The target was an iron ABC transporter ATP-binding protein from Actinomyces, possibly just one domain of it.

Target sequence: MTRVLLLDDVSLHRGSTQILDHLSWRVDEGQHWVVLGPNGAGKTTAARIAGARLFPSSGAVEVLGRRLGRVDISELHPRIGLSSSAMASTFQAGDRVLDIVLSASYGRIGVWREEYEDKDTERATALLTALGSGALIERPWASLSSGERKRVEIARALMPDPELLILDEPASGLDVAGREQLLGALSQIVATPSSPTMIMVTHHLEEIPVGFTHALALRDGRAVGAGALDEVLTSSTMSAAFGLPLEIARDRGRFTARGLSGPAVRSGDHQS

Starting nanobody, numbered sequentially: EVQLVESGGGLVQAGGSLRLSCVASGINIDENFMAWYRQPPGNERDWVATISEGGTKYADSVKGRFTVSRDNAKNTLYLQMNSLEPEDTATYYCWDYDNNIWGQGTLVTVSS

Predicted starting complex, target first:
């Protein structure tokens, strides 16, 4: 199986704070991973390393066959799709949605874009349409809701046709309708044979799209579980990762998590 | 307007030092993965140095002689170049990986 990502005994410190603690993680082509855990578990940091945006303090990282710290990272940039709030902060209020998506292919200053083709516009339009955003194509950035912006950001991240797509809390701040639209679109994308390998960070099990295959559960910068989705998303593993008794249910490929009614009850008194 | 502007290049004698600056406007670089590249006359662009929150990395050809740093209060990336050699002659570019934005470059010429 072709390896997309390898973290080998990776640690990371920010000042005196240890964020990752000897994390090992392997992602193969065609796997679609969710990264789960409480706030402060290291999820965003792991995603930034996977996106080649952050060097570890120790250990080794390989992204798309390239060892970080020993390669010209500009070779990786077009092969990795990134969606983050930092990137979105560069869009101006009057920018058209179509132009925002097209801009994913144009990042050089002092070097002309060598070729602009109708295929670029067709691709951008198709991506926006697939993400339920076809009506937004001509709209200015400032007019979009937060959910609409997240879908445009994902379309932009897919524009260079990456091999790896990284989504950091893509459903955050969405109401149930916006969330379910986004998750449905992501499920459709992962069902496509040419889809990139996907890594999605979330702390809500309800946000895992149908079609995701694997999970990494983190706590205090360490893996609590890693592997096939059904093997990791158990009540035992999720309770350990989040640090409280949780009941995990699956229905039609979707997951839910809830704490015990009266927290002490499940651990001591009942079977359901 | 988002841009990166390099400065501090010029003519220097072999063995000398220069400090290049890359001032960012329209973005905040304090968390960003930033890099310096150089393009020698008639040659391809080469990676020089990278800075991220996880640390710094250097090409073998400059290790021990060059130091990348940033000043978040000034939103500025620096490249301190010591013990310059004629082979260091190039146009030096600043790159913001997160936003895929390049500066226009500053020319460094090292005379023998």

All structures here were computed rather than measured, and every verdict on binding is a prediction drawn from them.

The first mutant was F33->L in the binder's CDR1, where the phenylalanine lay against target A52, R53, F55 and I73. The predicted effect on affinity was strongly beneficial, and this became the baseline. Leucine gave up A52 but kept the other contacts, which suggested that this partly hydrophobic patch accommodated a compact side chain more easily than a rigid ring.

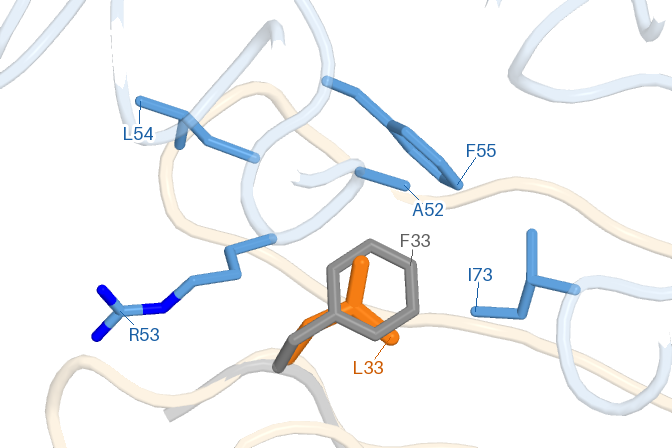
F33->L near target A52, R53, F55 and I73, with the old side chain gray, the new one orange and target residues blue. In every panel, a dashed line is a polar contact in that particular model; the text follows the consensus of the predictions, so the two can differ.

Y97->L changed a CDR3 tyrosine that touched target A52, R53, I73, H77 and L82. It also hydrogen-bonded to the target's G51 backbone and, through its own backbone, to H77. Against the baseline, the modelled binding outcome was a large loss, so tyrosine stayed. No reliable pose emerged; leucine may have lacked the reach and flat surface to fill this site.

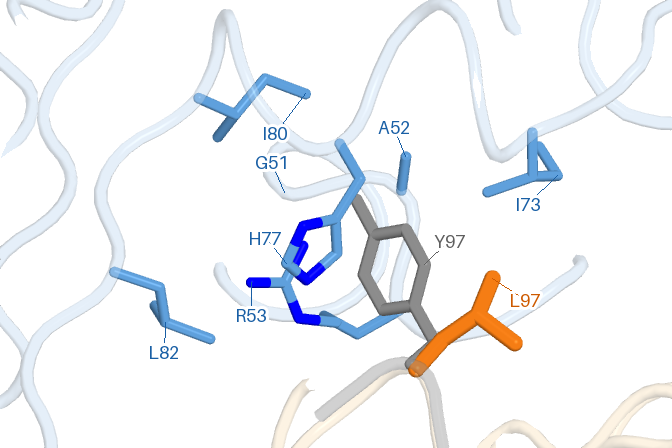
Y97->L among target G51, A52, R53, I73, H77 and L82.

D98->G replaced the CDR3 aspartate that formed a salt bridge with target R53. The computed result was negative for binding, and the mutation was dropped. Glycine only grazed target R53, H77 and M87. New contacts from binder W47 to target D72 and binder E53 to target R14 apparently could not make up for the missing charge pair.

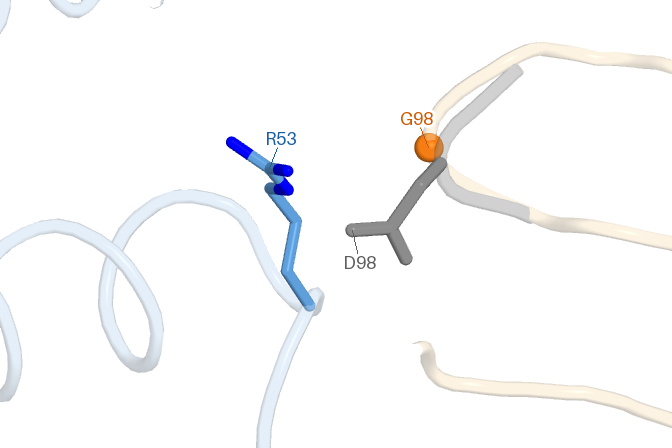
D98->G beside target R53.

I27->K, S52->D, Y97->E and N100->I came together, spanning all three CDRs. I27 had brushed target T90, S52 had touched target L54 and hydrogen-bonded to the F55 backbone, and Y97 and N100 both met target H77. The expected effect on affinity was severely detrimental, and none was kept. The binder could not be placed with confidence. Burying carboxylates at 52 and 97 was a plausible cost, though no mutation could be singled out.

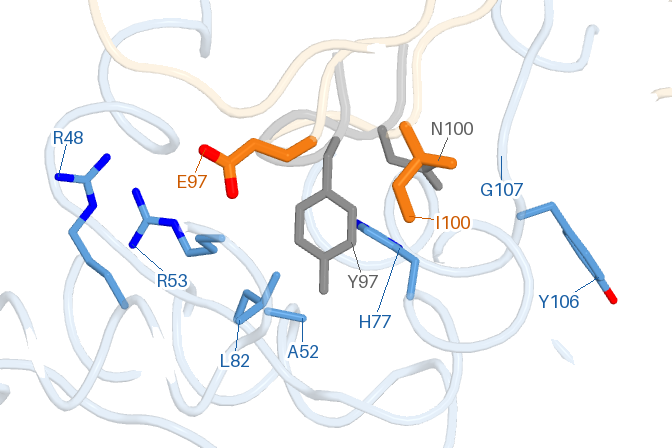
Y97->E and N100->I laid onto the earlier design's pose, near target A52, R53, H77 and Y106.

D98->Y and N100->K altered the CDR3 residues that paired with target R53 and leaned on target H77, respectively. Predicted binding showed a heavy loss, leaving the baseline unchanged. There was no trustworthy pose to inspect. Removing the aspartate again probably contributed, but the lysine's share was unknown.

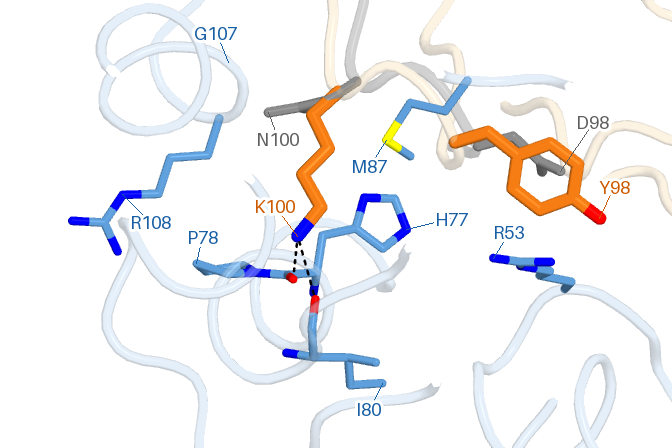
D98->Y and N100->K with target R53, H77, M87 and R108.

The next mutant combined K57->G in CDR2 with N99->W in CDR3. The lysine had rested on target F55 and G69, while the asparagine only skimmed target M87 and T90. The pair computed as positive for binding, and both entered the baseline. Tryptophan covered target A86, M87 and T90, glycine kept only faint contact, and binder framework W47 gained packing against target R70, V71 and D72. Extra buried surface at 99, less crowding at 57, or both could have explained the gain.

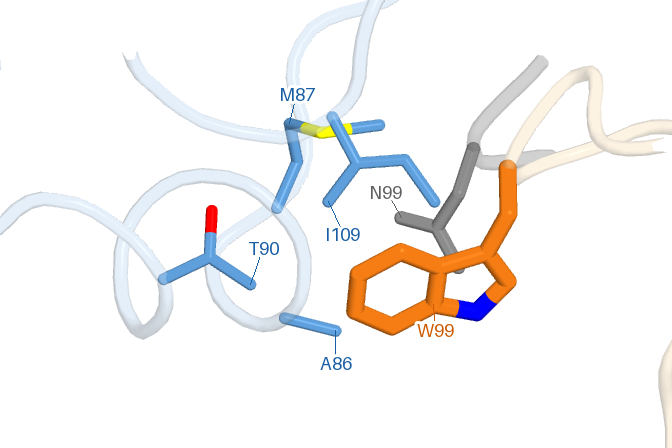
N99->W near target A86, M87, T90 and I109.

G55->D put a side chain on a CDR2 glycine that lightly touched target F55. The predicted effect on affinity was strongly detrimental, so glycine was retained. Aspartate made only glancing contact with target F55 and P56. Meanwhile, binder framework Y37 lost its hydrogen bonds and packing with target S74, and binder K63 came near the similarly charged target R70. The loop perhaps could not take this side chain without disturbing the framework's fit.

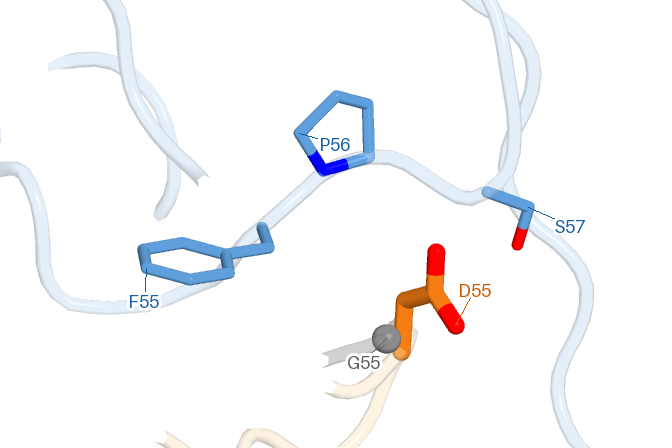
G55->D alongside target F55, P56 and S57.

L33->G, S52->E, Y97->W and N100->R were tried as a set. L33 had contacted target R53, F55 and I73, S52 had held target L54 and F55, and Y97 filled its site by target H77, which N100 also touched. Relative to the baseline, the modelled outcome was a large loss of binding, and the set was discarded. No dependable pose was found. Emptying one packing position while enlarging others may have spoiled the shape match.

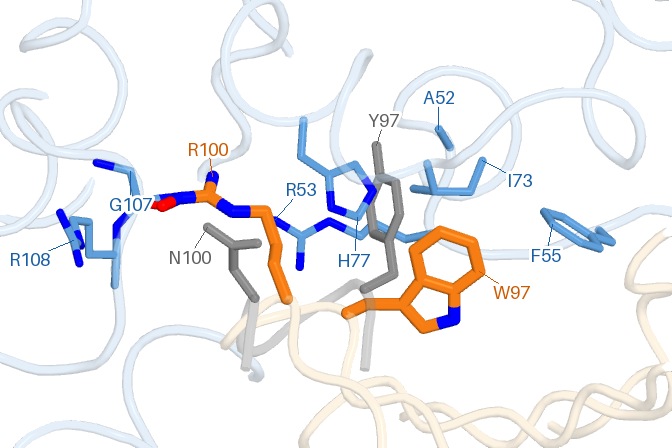
Y97->W and N100->R with target R53, F55, I73 and H77.

L33->R and Y97->F changed two binder residues that shared target R53 and I73, with the tyrosine also bonding to the target's G51 backbone. The computed result was sharply negative for binding, and the baseline stood. The pose was too uncertain to read. Arginine next to target R53 could have brought repulsion, but this pair did not separate that from the loss of the hydroxyl.

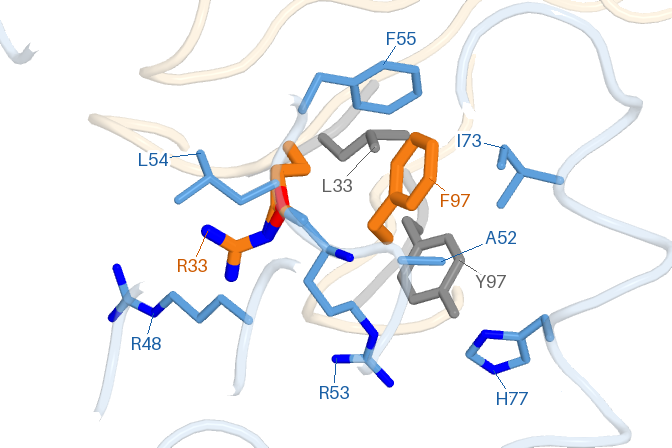
L33->R and Y97->F around target R53, F55, I73 and H77.

G57->R placed a long, positive side chain in CDR2, where glycine had hardly reached target F55 and G69. The expected effect on affinity was very detrimental, so G57 remained. Arginine packed against both residues and hydrogen-bonded to the target's P56 backbone. However, binder L33 lost target F55, and binder W47 lost target R70 and V71. The added local contacts seemed to come at the expense of the neighbors' packing.

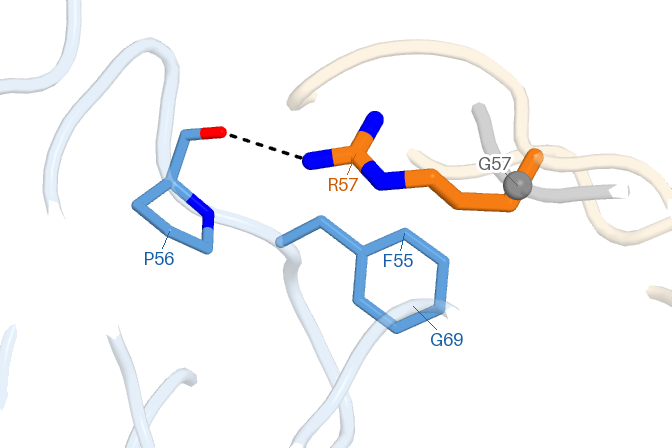
G57->R beside target F55, P56 and G69.

L33->F restored the original CDR1 ring where leucine sat against target R53, F55 and I73. The predicted binding outcome was a large loss against the baseline, and leucine stayed. Phenylalanine added target A52 and L54, but binder Y37 lost a hydrogen bond to target S74. This agreed with the first mutant: the ring touched more of the target yet probably fitted less comfortably.

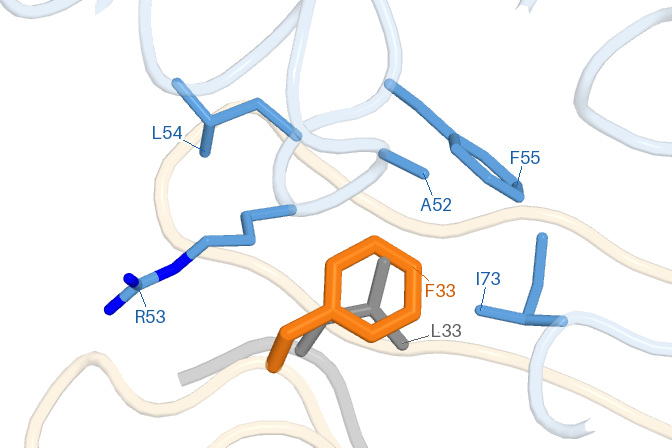
L33->F among target A52, R53, L54, F55 and I73.

I29->F and N32->I in CDR1 were combined with Y97->F and N100->R in CDR3. Neither CDR1 residue had a lasting target contact, whereas Y97 bonded to target G51 and H77 amid broad packing, and N100 touched target H77. The mutant computed as positive for binding and became the baseline, with all four mutations carried forward.

F29 and I32 still made no steady contact. F97 lacked the G51 bond, but lay against target I73, S74 and H77 and hydrogen-bonded through its backbone to target R53. R100 reached target Y106, despite sitting near the positive R53. In CDR2, the backbones of G54, G55 and Y58 gained hydrogen bonds to target S57, the F55 backbone and the G69 backbone, respectively. These may have outweighed losses elsewhere, including binder E31's bond to target R48, though credit could not be assigned to any one mutation.

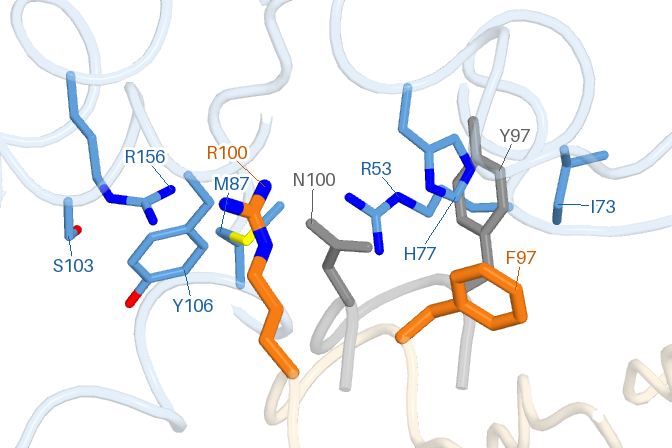
Y97->F and N100->R with target R53, I73, H77 and Y106.

R100->N reverted only the CDR3 arginine, which lay on target Y106 and close to target R53. The modelled effect on affinity was detrimental, so arginine was kept. Asparagine returned to target H77, the pose shifted, and binder G55 and Y58 lost their backbone bonds to the target. Arginine's long side chain, well suited to lying against an aromatic ring, likely helped hold an orientation that let CDR2 pair up.

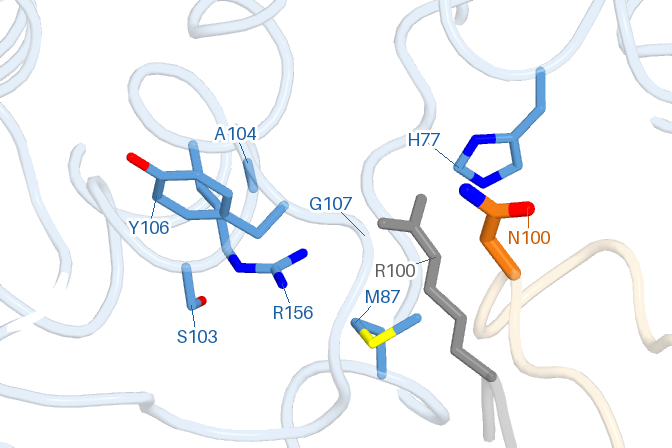
R100->N near target H77, M87 and Y106.

S52->F and F97->Y came next. The CDR2 serine had touched target L54 and F55 and bonded to the latter's backbone, while F97 engaged target R53, I73, S74 and H77. Compared with the baseline, predicted binding suffered a large loss, and neither mutation was adopted. In a shifted pose, F52 met target A52, L54, L68 and I73 without the hydrogen bond, and Y97 kept its packing but lost the R53 bond. Since earlier baselines had tolerated tyrosine, bulk at 52 was the likelier cause, although it was not tested alone.

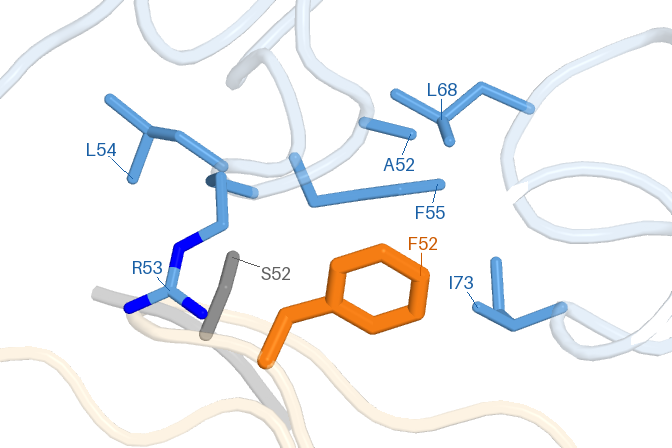
S52->F among target A52, L54, F55, L68 and I73.

L33->I swapped the CDR1 leucine, by then touching target R53 and I73, for its isomer. The computed outcome was negative for binding, and the baseline held. Isoleucine kept those contacts and added target F55, but binder G55 lost its backbone pairing with that same residue. Branching closer to the main chain may have nudged CDR2 out of alignment.

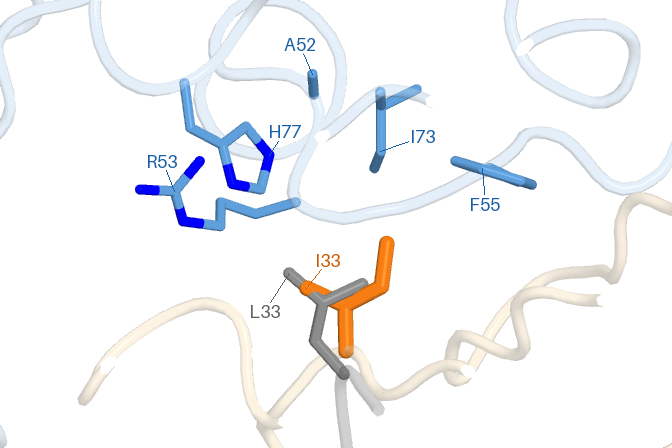
L33->I next to target R53, F55 and I73.

G57->T introduced a small, branched side chain at the CDR2 glycine that skimmed target F55 and G69. The predicted effect on affinity was strongly detrimental, and glycine stayed. Threonine made fuller contact with both, but binder W47 lost target R70, and binder G54 and G55 lost their hydrogen bonds to target S57 and F55. Together with the arginine result, this suggested that side chains here hindered the close approach of the surrounding residues.

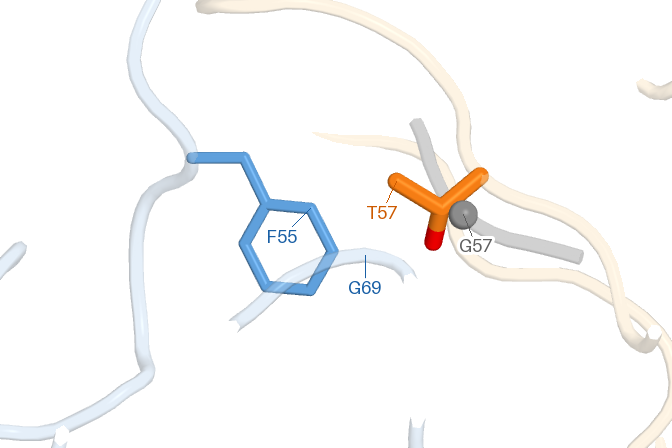
G57->T beside target F55 and G69.

The best design overall was the twelfth mutant, predicted to bind far better than the starting nanobody. It carried I29->F, N32->I, F33->L, K57->G, Y97->F, N99->W and N100->R, and its interface was modelled with confidence.

Final sequence: EVQLVESGGGLVQAGGSLRLSCVASGINFDEILMAWYRQPPGNERDWVATISEGGTGYADSVKGRFTVSRDNAKNTLYLQMNSLEPEDTATYYCWDFDWRIWGQGTLVTVSS

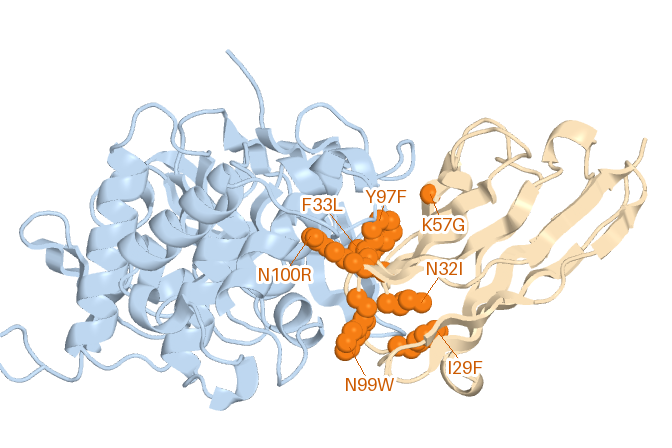
The whole final complex, with the target pale blue, the binder pale orange and side chains that differ from the start as orange spheres.

For this target, the predictions favored a binder whose CDR2 backbone could hydrogen-bond directly to target F55, S57 and G69. That went with serine at binder position 52 and glycines at 55 and 57. Nearby, binder E53 paired with target R14, and the framework aromatics Y37 and W47 covered the target stretch from R70 to S74. At binder position 33, facing target R53 and I73, leucine was preferred to isoleucine and strongly preferred to phenylalanine.

In CDR3, they favored phenylalanine or tyrosine at 97 against target I73 and H77, aspartate at 98 for target R53, and arginine at 100 against target Y106. Tryptophan at 99, on target T90, belonged to the best design but was never tested alone, and neither were binder F29 and I32. The changes to avoid were aspartate at 55, added side chains at 57, leucine at 97, removal of the charge at 98, and probably bulk or charge at 52. Extra contacts at one position repeatedly lowered predicted binding when they came with lost hydrogen bonds or packing elsewhere.